The DUF3077 domain-containing protein posed a problem of mixed chemistry. The site was a largely helical surface where leucines, valines and aromatic rings lay among polar and charged groups, with flanking loops, and a 76-residue minibinder had to accommodate them all. Everything said here about structures and binding came from computational prediction, and none of it was measured at the bench.

Target sequence: MKKIVPDPPLSPTCSRAFGECPTHPPLFSVNADIDPHSALVHTSMFLRCAYESAQQSLSPDSDTNCFPWLTMHAVEAAKGLVDALLEGLEQEGWKQPMS

Starting binder: SESLIKLIILIWKLASFMGVFAKIQPLASIMKERAKENGDEDAEELAEEIMKEQFEEMKEFMEEEEEELEELEEED

Computed backbone of the complex, before any changes:
């Protein structure tokens, strides 16, 4: 009775460009057709790396501090991956109804 | 089950929030470096406080997402 609704399958990624700013177009792209579980694992890893990098950026002896920039790049990569996943799901007919 | 889709949406929310935070981090770092070069200790301390506040907000958001995941777990 309940539990008849099937779970939606995960779809491979769509191609998704990222790493742009006002002075240049996107530097990177998530490739299409990446296994969705691999994309999720790497998304999680980038977010963890970004958290640790942000924590390191608070170090008092960071005169030439790369960690704020690493944090930005790691978050942008994670966002690109999860956006590519969500777009892949949308292409398979997982569409938000208009409301 | 819909738990996996909800997990992906939670990860998307986290990445989107961290994206706002992440754009401020390099700017605050530049402000800190400029303040050091000018010998402006008050500006240097302000830049450090901005970076710390942004990290604390990220940490708090991650803790809220963890609580939301626990609420998704059913008793039955």
């Amino acid at each position: 009775m309940k539990k008849i609704v099937p779970d939606p399958p995960l779809s491979p990624t769509c191609s998704r460009a990222f790493g742009e700013c006002p002075t240049h177009p996107p530097l990177f792209s998530v490739n299409a057709d990446i296994d969705p579980h691999s994309a999720l694992v790497h998304t999680s890893m980038f977010l963890r790396c970004a958290y640790e990098s942000a924590q390191q950026s608070l170090s008092p002896d960071s005169d030439t501090n790369c960690f704020p920039w690493l944090t930005m790049h790691a978050v942008e990569a994670a966002k690109g991956l999860v956006d590519a996943l969500l777009e892949g799901l949308e292409q398979e007919g997982w569409k938000q109804p208009m409301s | 089950s819909e738990s996996l889709i909800k997990l992906i949406i939670l990860i998307w929310k986290l990445a989107s929030f961290m994206g706002v935070f992440a754009k401020i981090q390099p700017l605050a770092s530049i402000m800190k470096e400029r303040a050091k070069e000018n010998g402006d200790e008050d500006a240097e301390e302000l830049a450090e406080e901005i970076m710390k506040e942004q990290f604390e907000e990220m940490k708090e958001f991650m803790e809220e997402e963890e609580e939301e995941l626990e609420e998704l777990e059913e008793e039955d």

The binder's first helix ran along the target from Leu10 and Leu86 at one end to Pro68 and Trp69 at the other. Its second helix covered the target's Tyr51 through Leu58. Each round was built on the current lead and compared with it, beginning with the starting design.

In round 1, under Ala22Trp, the interface was predicted to become much weaker. Ala22, in the binder's first helix, had rested against the target's Thr71, Met72 and Val75, whereas the variant had no reliable placement on the target. A methyl group already touching three residues probably left no space for an indole ring.

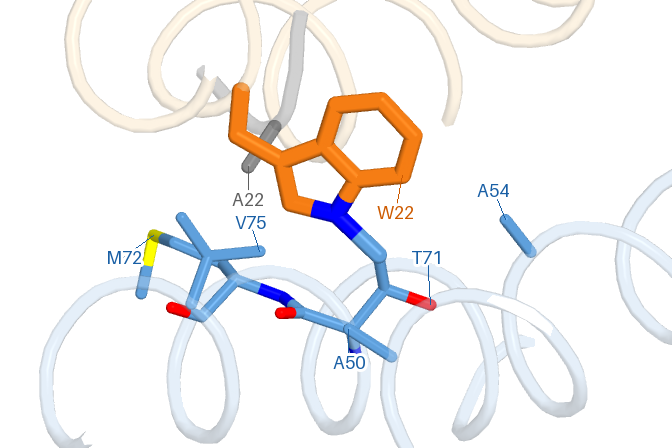
Ala22Trp beside target Ala50, Ala54, Thr71, Met72 and Val75, with the old side chain in gray, the new one in orange and target residues in blue. Only one of the repeated predictions is pictured each time, with dashes for its possible hydrogen bonds; the discussion ignores those that don't recur across predictions.

In round 2, Ala22Lys likely made the binder far looser than the current lead. Again no dependable complex emerged. Lysine is slimmer and more flexible than tryptophan, but it is still much longer than alanine, and it would have brought a charge into a mostly nonpolar spot.

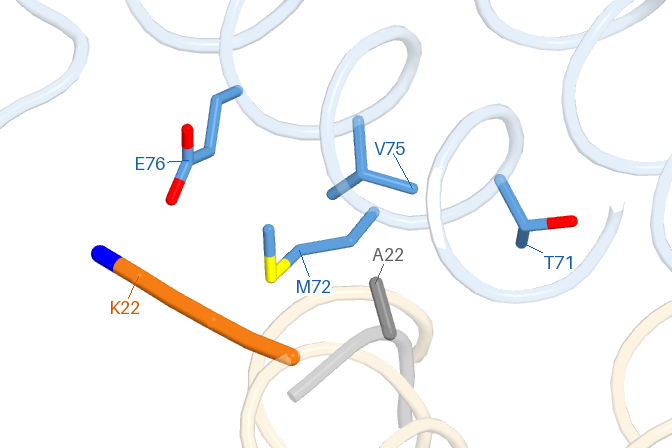
Ala22Lys with target Thr71, Met72, Val75 and Glu76.

For round 3, Ala22Ile+Met58Phe, the predicted outcome was a large loss. Met58, in the binder's second helix, had lain against the target's Tyr51, and the variant could not be placed with confidence. Both substitutions kept nonpolar character while changing shape. Crowding at position 22 would fit the earlier rounds, but the phenylalanine could have contributed too.

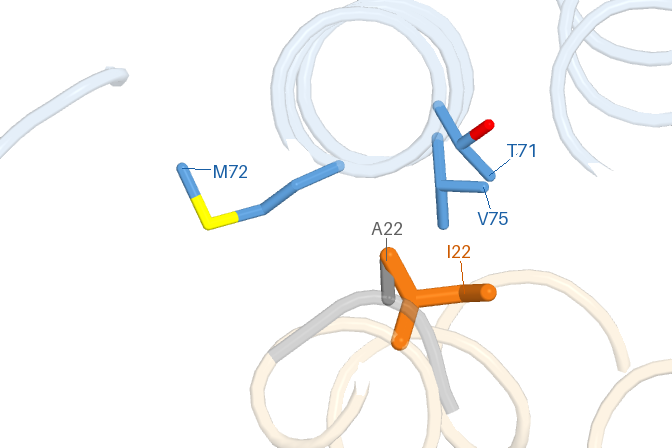
Ala22Ile with target Thr71, Met72 and Val75.

Under Ser1Phe, in round 4, the modelled interface became much weaker. Ser1 sat at the binder's N-terminus with no consistent target contact, yet the phenylalanine variant lacked a trustworthy binding arrangement. The contacts did not explain this result.

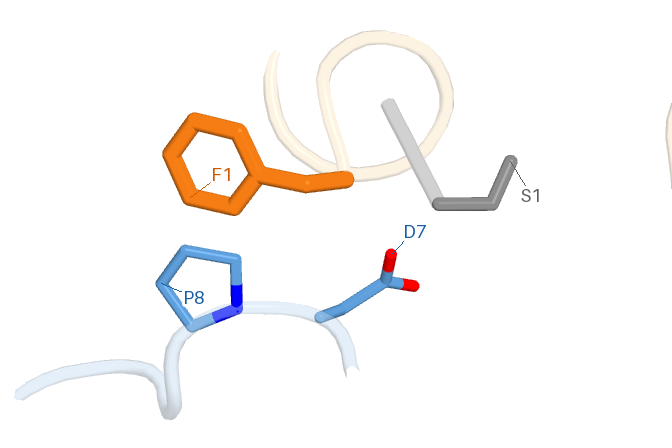
Ser1Phe near target Asp7 and Pro8.

Round 5, Ile8Lys+Pro26Ala, likely produced a much looser binder. In the first helix, Ile8 had nestled among the target's Leu10, Leu40 and Leu86, while Pro26 had met Pro68, Trp69 and Met72. The variant's position on the target was uncertain. A charge among three leucines is expensive, and removing the proline ring could have changed both packing and helix shape, so either substitution might have been responsible.

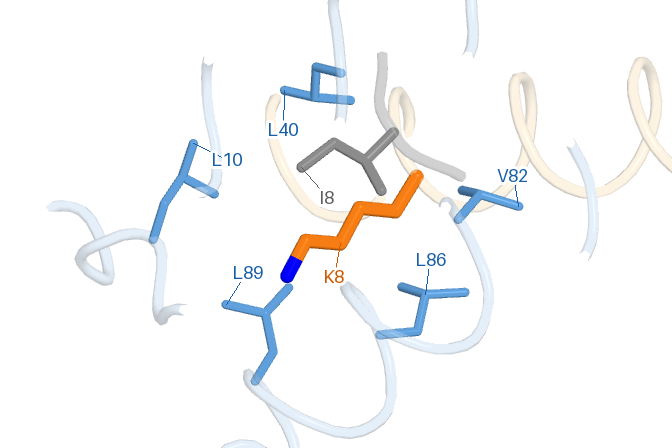
Ile8Lys, with the variant laid onto the earlier design's pose, among target Leu10, Leu40, Val82, Leu86 and Leu89.

The computed outcome of round 6, Met58Glu, was a heavy loss. The binder's methionine had touched the target's Tyr51, and with glutamate no convincing complex was found. A carboxylate prefers water and was presumably a poor replacement for a flexible thioether against an aromatic ring.

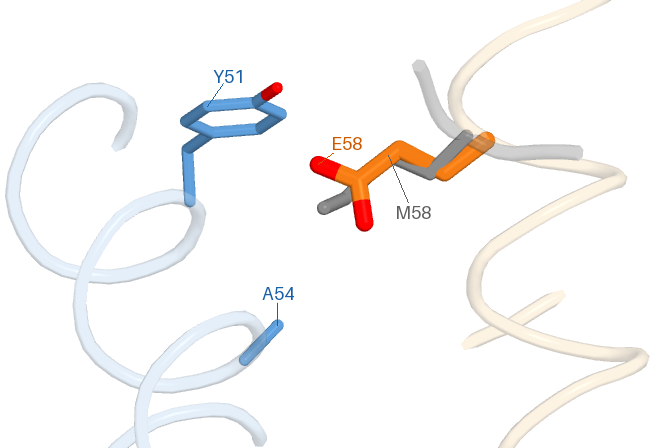
Met58Glu with target Tyr51 and Ala54.

With Met51Arg in round 7, the interface was predicted to weaken. Met51, in the binder's second helix, had leaned on the target's Ser57. Arginine kept that contact, hydrogen-bonded to both the side chain and backbone of Ser57, and reached Leu58, while the binder's Ser1 picked up the target's Pro8. The added contacts did not account for the decline, although the new hydrogen bonds may not have repaid the cost of pulling a charged group out of water.

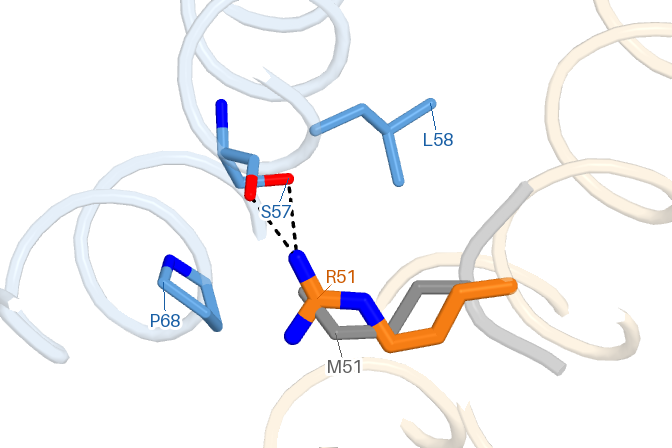
Met51Arg with target Ser57, Leu58 and Pro68.

In round 8, Lys36Met+Lys59Gln likely left the binder neither tighter nor looser. The first helix's Lys36 had formed a salt bridge with the target's Asp63, and methionine made no lasting contact. In the second helix, Gln59 stayed against the target's Tyr51 as lysine had, and added a hydrogen bond to it. Either both changes mattered little or they offset each other. The starting design remained the current lead.

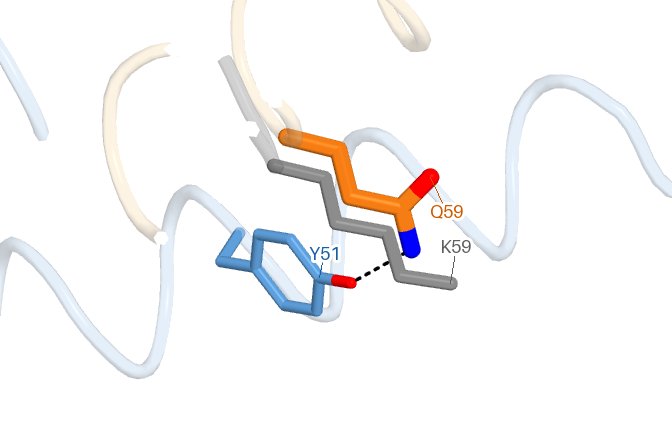
Lys59Gln beside target Tyr51.

Round 9, Trp12Met+Lys36Tyr, came out as a predicted loss. Trp12, in the first helix, had covered the target's Lys79, Val82 and Leu86 and hydrogen-bonded to Asp83. The variant had no well-defined placement. Methionine offers neither the broad ring nor its NH donor, and the Lys36 salt bridge had seemed expendable in round 8. That made position 12 the likelier cause, though the tyrosine was never tested alone.

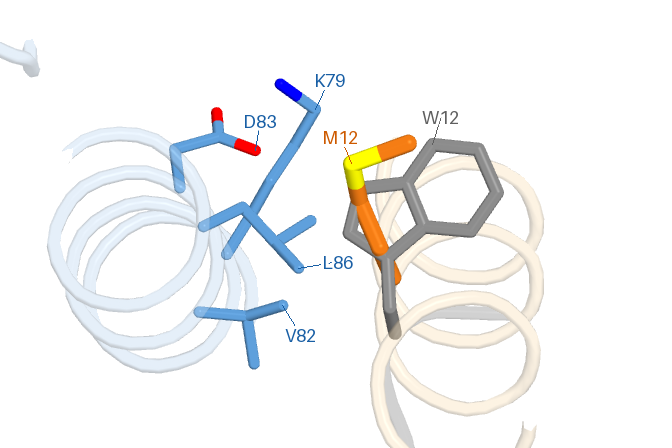
Trp12Met with target Lys79, Val82, Asp83 and Leu86.

Under Ala22Leu, in round 10, the computed interface became far weaker. The alanine's fit against the target's Thr71, Met72 and Val75 gave way to a complex that could not be modelled reliably. Leucine is uncharged and comfortable in helices, so size was the simplest explanation covering it along with tryptophan, lysine and isoleucine.

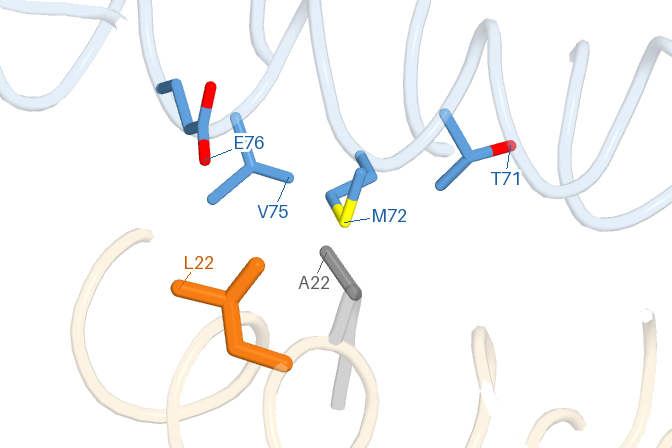
Ala22Leu with target Thr71, Met72, Val75 and Glu76.

In round 11, Gln25Leu likely made the binder much tighter. Gln25, in the first helix, had hydrogen-bonded to the target's Ser57 and touched Pro68. Leucine gave up the hydrogen bond, kept Pro68 and added Ala54 and Thr71. Elsewhere, the binder's Met58 also reached Ala54, and its Ser1 met the target's Asp7. The methyl groups and proline ring around position 25 apparently formed a small nonpolar recess that suited leucine better than an amide. This variant became the current lead.

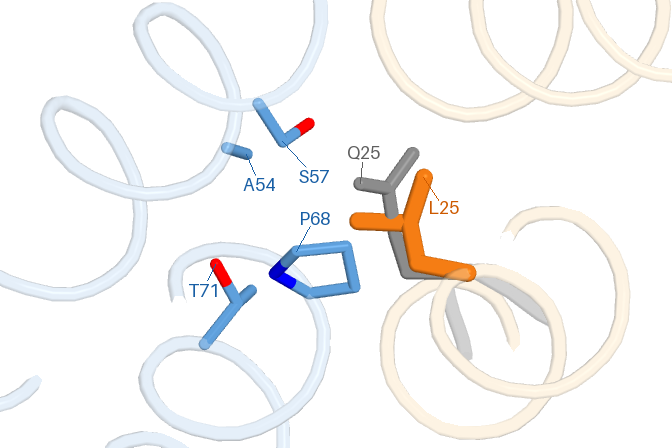
Gln25Leu with target Ala54, Ser57, Pro68 and Thr71.

Measured against that new lead in the predictions, round 12's Phe55Gln was a large loss. The binder's Phe55, in the second helix, had spanned the target's Tyr51, Ala54, Gln55 and Leu58. Glutamine retained the last three but lost Tyr51, and the binder's Met58 came away from that tyrosine too. The phenyl ring probably supplied a broad nonpolar surface that a smaller, polar side chain could not match.

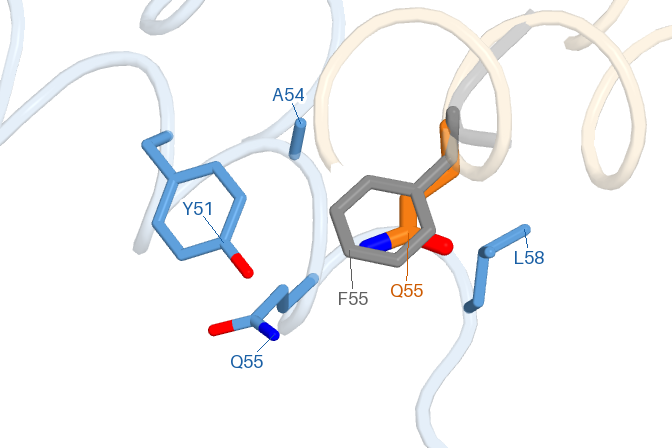
Phe55Gln with target Tyr51, Ala54, Gln55 and Leu58.

Under Lys52Leu+Met62Leu, in round 13, the interface was expected to be about as strong as before. Both positions lay in the second helix. Lys52 had rested on the target's Leu58, which the new leucine only grazed, while Leu62 took over methionine's contact with Tyr51. The binder's Ser1 and Met58 lost their contacts with Asp7 and Tyr51, respectively, at no evident net cost. This edge of the interface seemed fairly tolerant, but the pair was not carried forward.

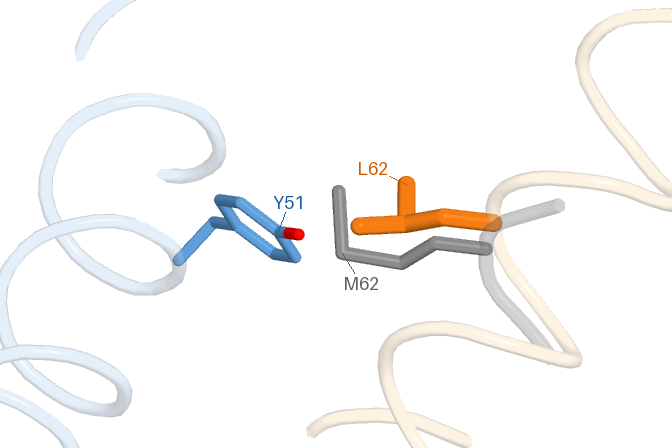
Met62Leu beside target Tyr51.

Round 14, Ala15Trp, likely loosened binding considerably. Ala15, in the first helix, had sat against the target's Lys79, whereas tryptophan only brushed Asp83 and the binder shifted. Its Ile8 lost Leu40 and Leu86, and its Trp12 lost Val82, while Leu7 and Ile11 picked up Leu40 and Val82, respectively. The large ring apparently displaced the helix from a spot where alanine had allowed a close approach.

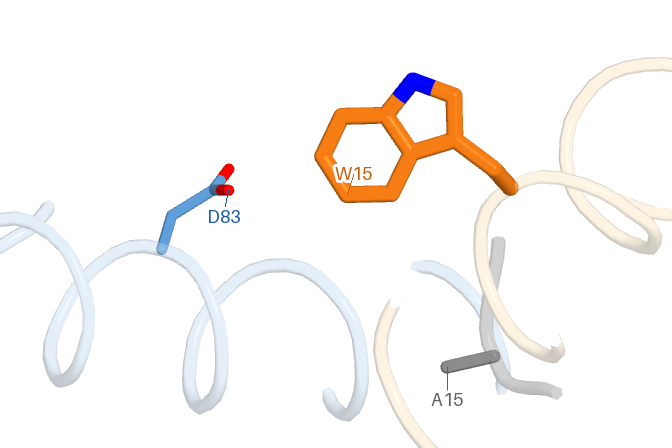
Ala15Trp near target Asp83, with the old binder laid onto the new pose.

For Leu25Tyr in round 15, the modelled outcome was a steep loss. Tyrosine kept the target's Thr71 and restored a hydrogen bond to Ser57, but gave up Ala54 and Pro68. The binder moved, its Met18 gaining Val82 while its Ile8 lost Leu10 and Leu40 and its Ser1 lost Asp7. The ring was probably too long for the recess. Both glutamine and tyrosine bonded to Ser57 and both trailed leucine, suggesting that a compact nonpolar fit counted for more here.

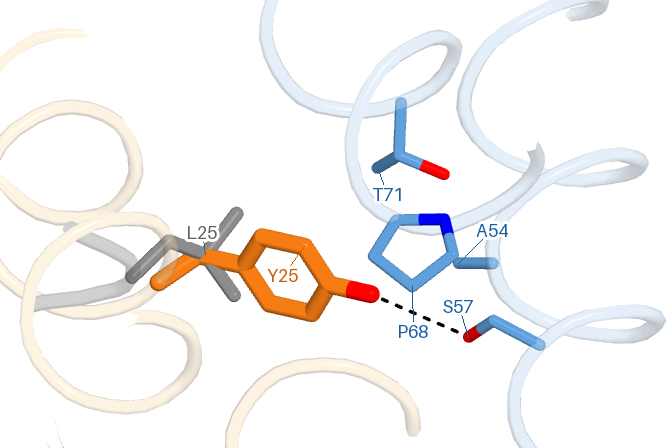
Leu25Tyr with target Ala54, Ser57, Pro68 and Thr71, with the old binder laid onto the new pose.

Under Trp12Tyr+Ser16Gly, in round 16, the interface was predicted to weaken sharply. Tyrosine held none of the tryptophan's contacts with the target's Lys79, Val82, Asp83 and Leu86, and glycine lost serine's faint touch on Lys79. The binder repositioned, with Ile11 moving onto Val82 and Leu86, Ser3 replacing Leu4 at the target's Leu10, and Ile8 leaving Leu10 and Leu40. As in round 9, losing the indole was a plausible cause, but glycine could also have destabilized the first helix.

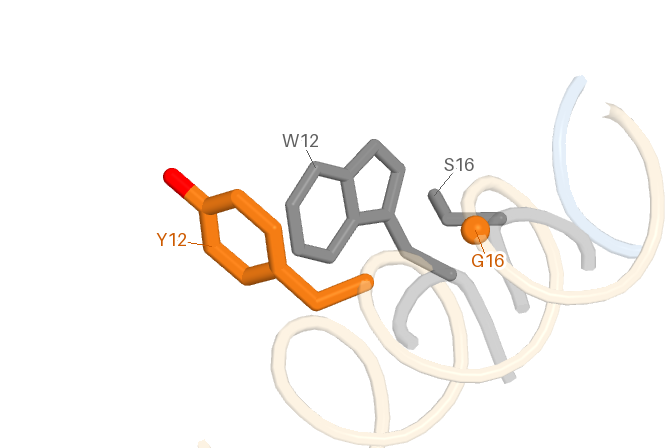
Trp12Tyr+Ser16Gly, with the old binder laid onto the new pose and no target residue close enough to be drawn.

In round 17, Leu4Met+Ile9Leu likely made the binder tighter than the current lead. Near the start of the first helix, Met4 preserved leucine's contact with the target's Leu10, although the binder's Ile8 lost its own. Ile9 had made no persistent contact, but Leu9 reached Trp94 and Pro97 in the target's C-terminal loop. Covering those two rings offered a reasonable explanation, though the two substitutions were never separated. Both were kept.

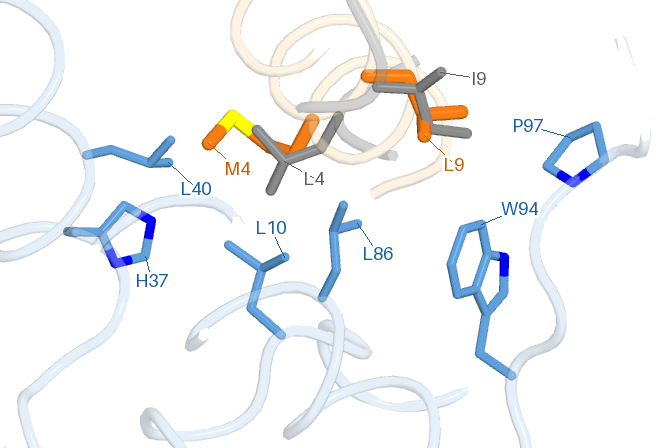
Leu4Met+Ile9Leu with target Leu10, His37, Leu40, Leu86, Trp94 and Pro97.

The best design overall was therefore Leu4Met+Ile9Leu+Gln25Leu. It had a confidently modelled interface and was predicted to bind far better than the starting design.

Final binder: SESMIKLILLIWKLASFMGVFAKILPLASIMKERAKENGDEDAEELAEEIMKEQFEEMKEFMEEEEEELEELEEED

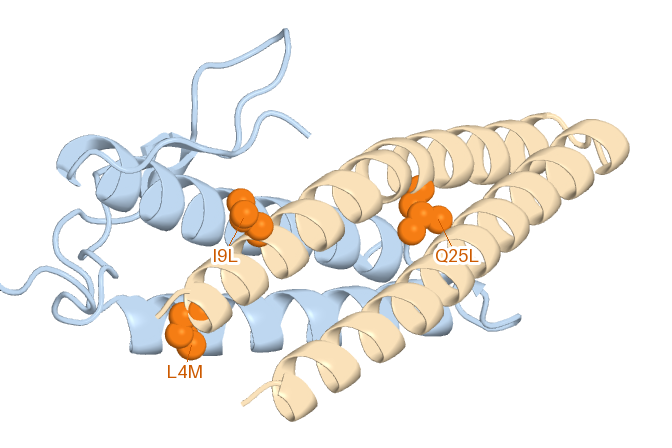
The whole final complex, with the target in pale blue, the binder in pale orange and the side chains that differ from the start as orange spheres.

Taken together, the predictions favored a long, closely fitted, mostly nonpolar face on the binder. The clearest preference was for leucine at position 25, against the target's Ala54, Pro68 and Thr71, with little alanines at 15 and 22 letting the first helix lie close. In the second helix, they favored Phe55 and Met58 over polar replacements beside the target's Tyr51 and Ala54. Support from paired substitutions was less direct, but pointed to keeping Ile8 against Leu40 and Leu86, Trp12 with its hydrogen bond to Asp83, and Pro26 against Pro68, Trp69 and Met72. It also favored Met4 and Leu9 together, touching the target's two terminal loops.

Binder positions 36, 52, 59 and 62 appeared more forgiving. The changes the predictions disfavored were added bulk at 15 or 22, tyrosine at 25, charges at 51 or 58 and, for unclear reasons, phenylalanine at the N-terminus. Hydrogen bonds to the target's Ser57 were not worth pursuing at the expense of a snug nonpolar fit.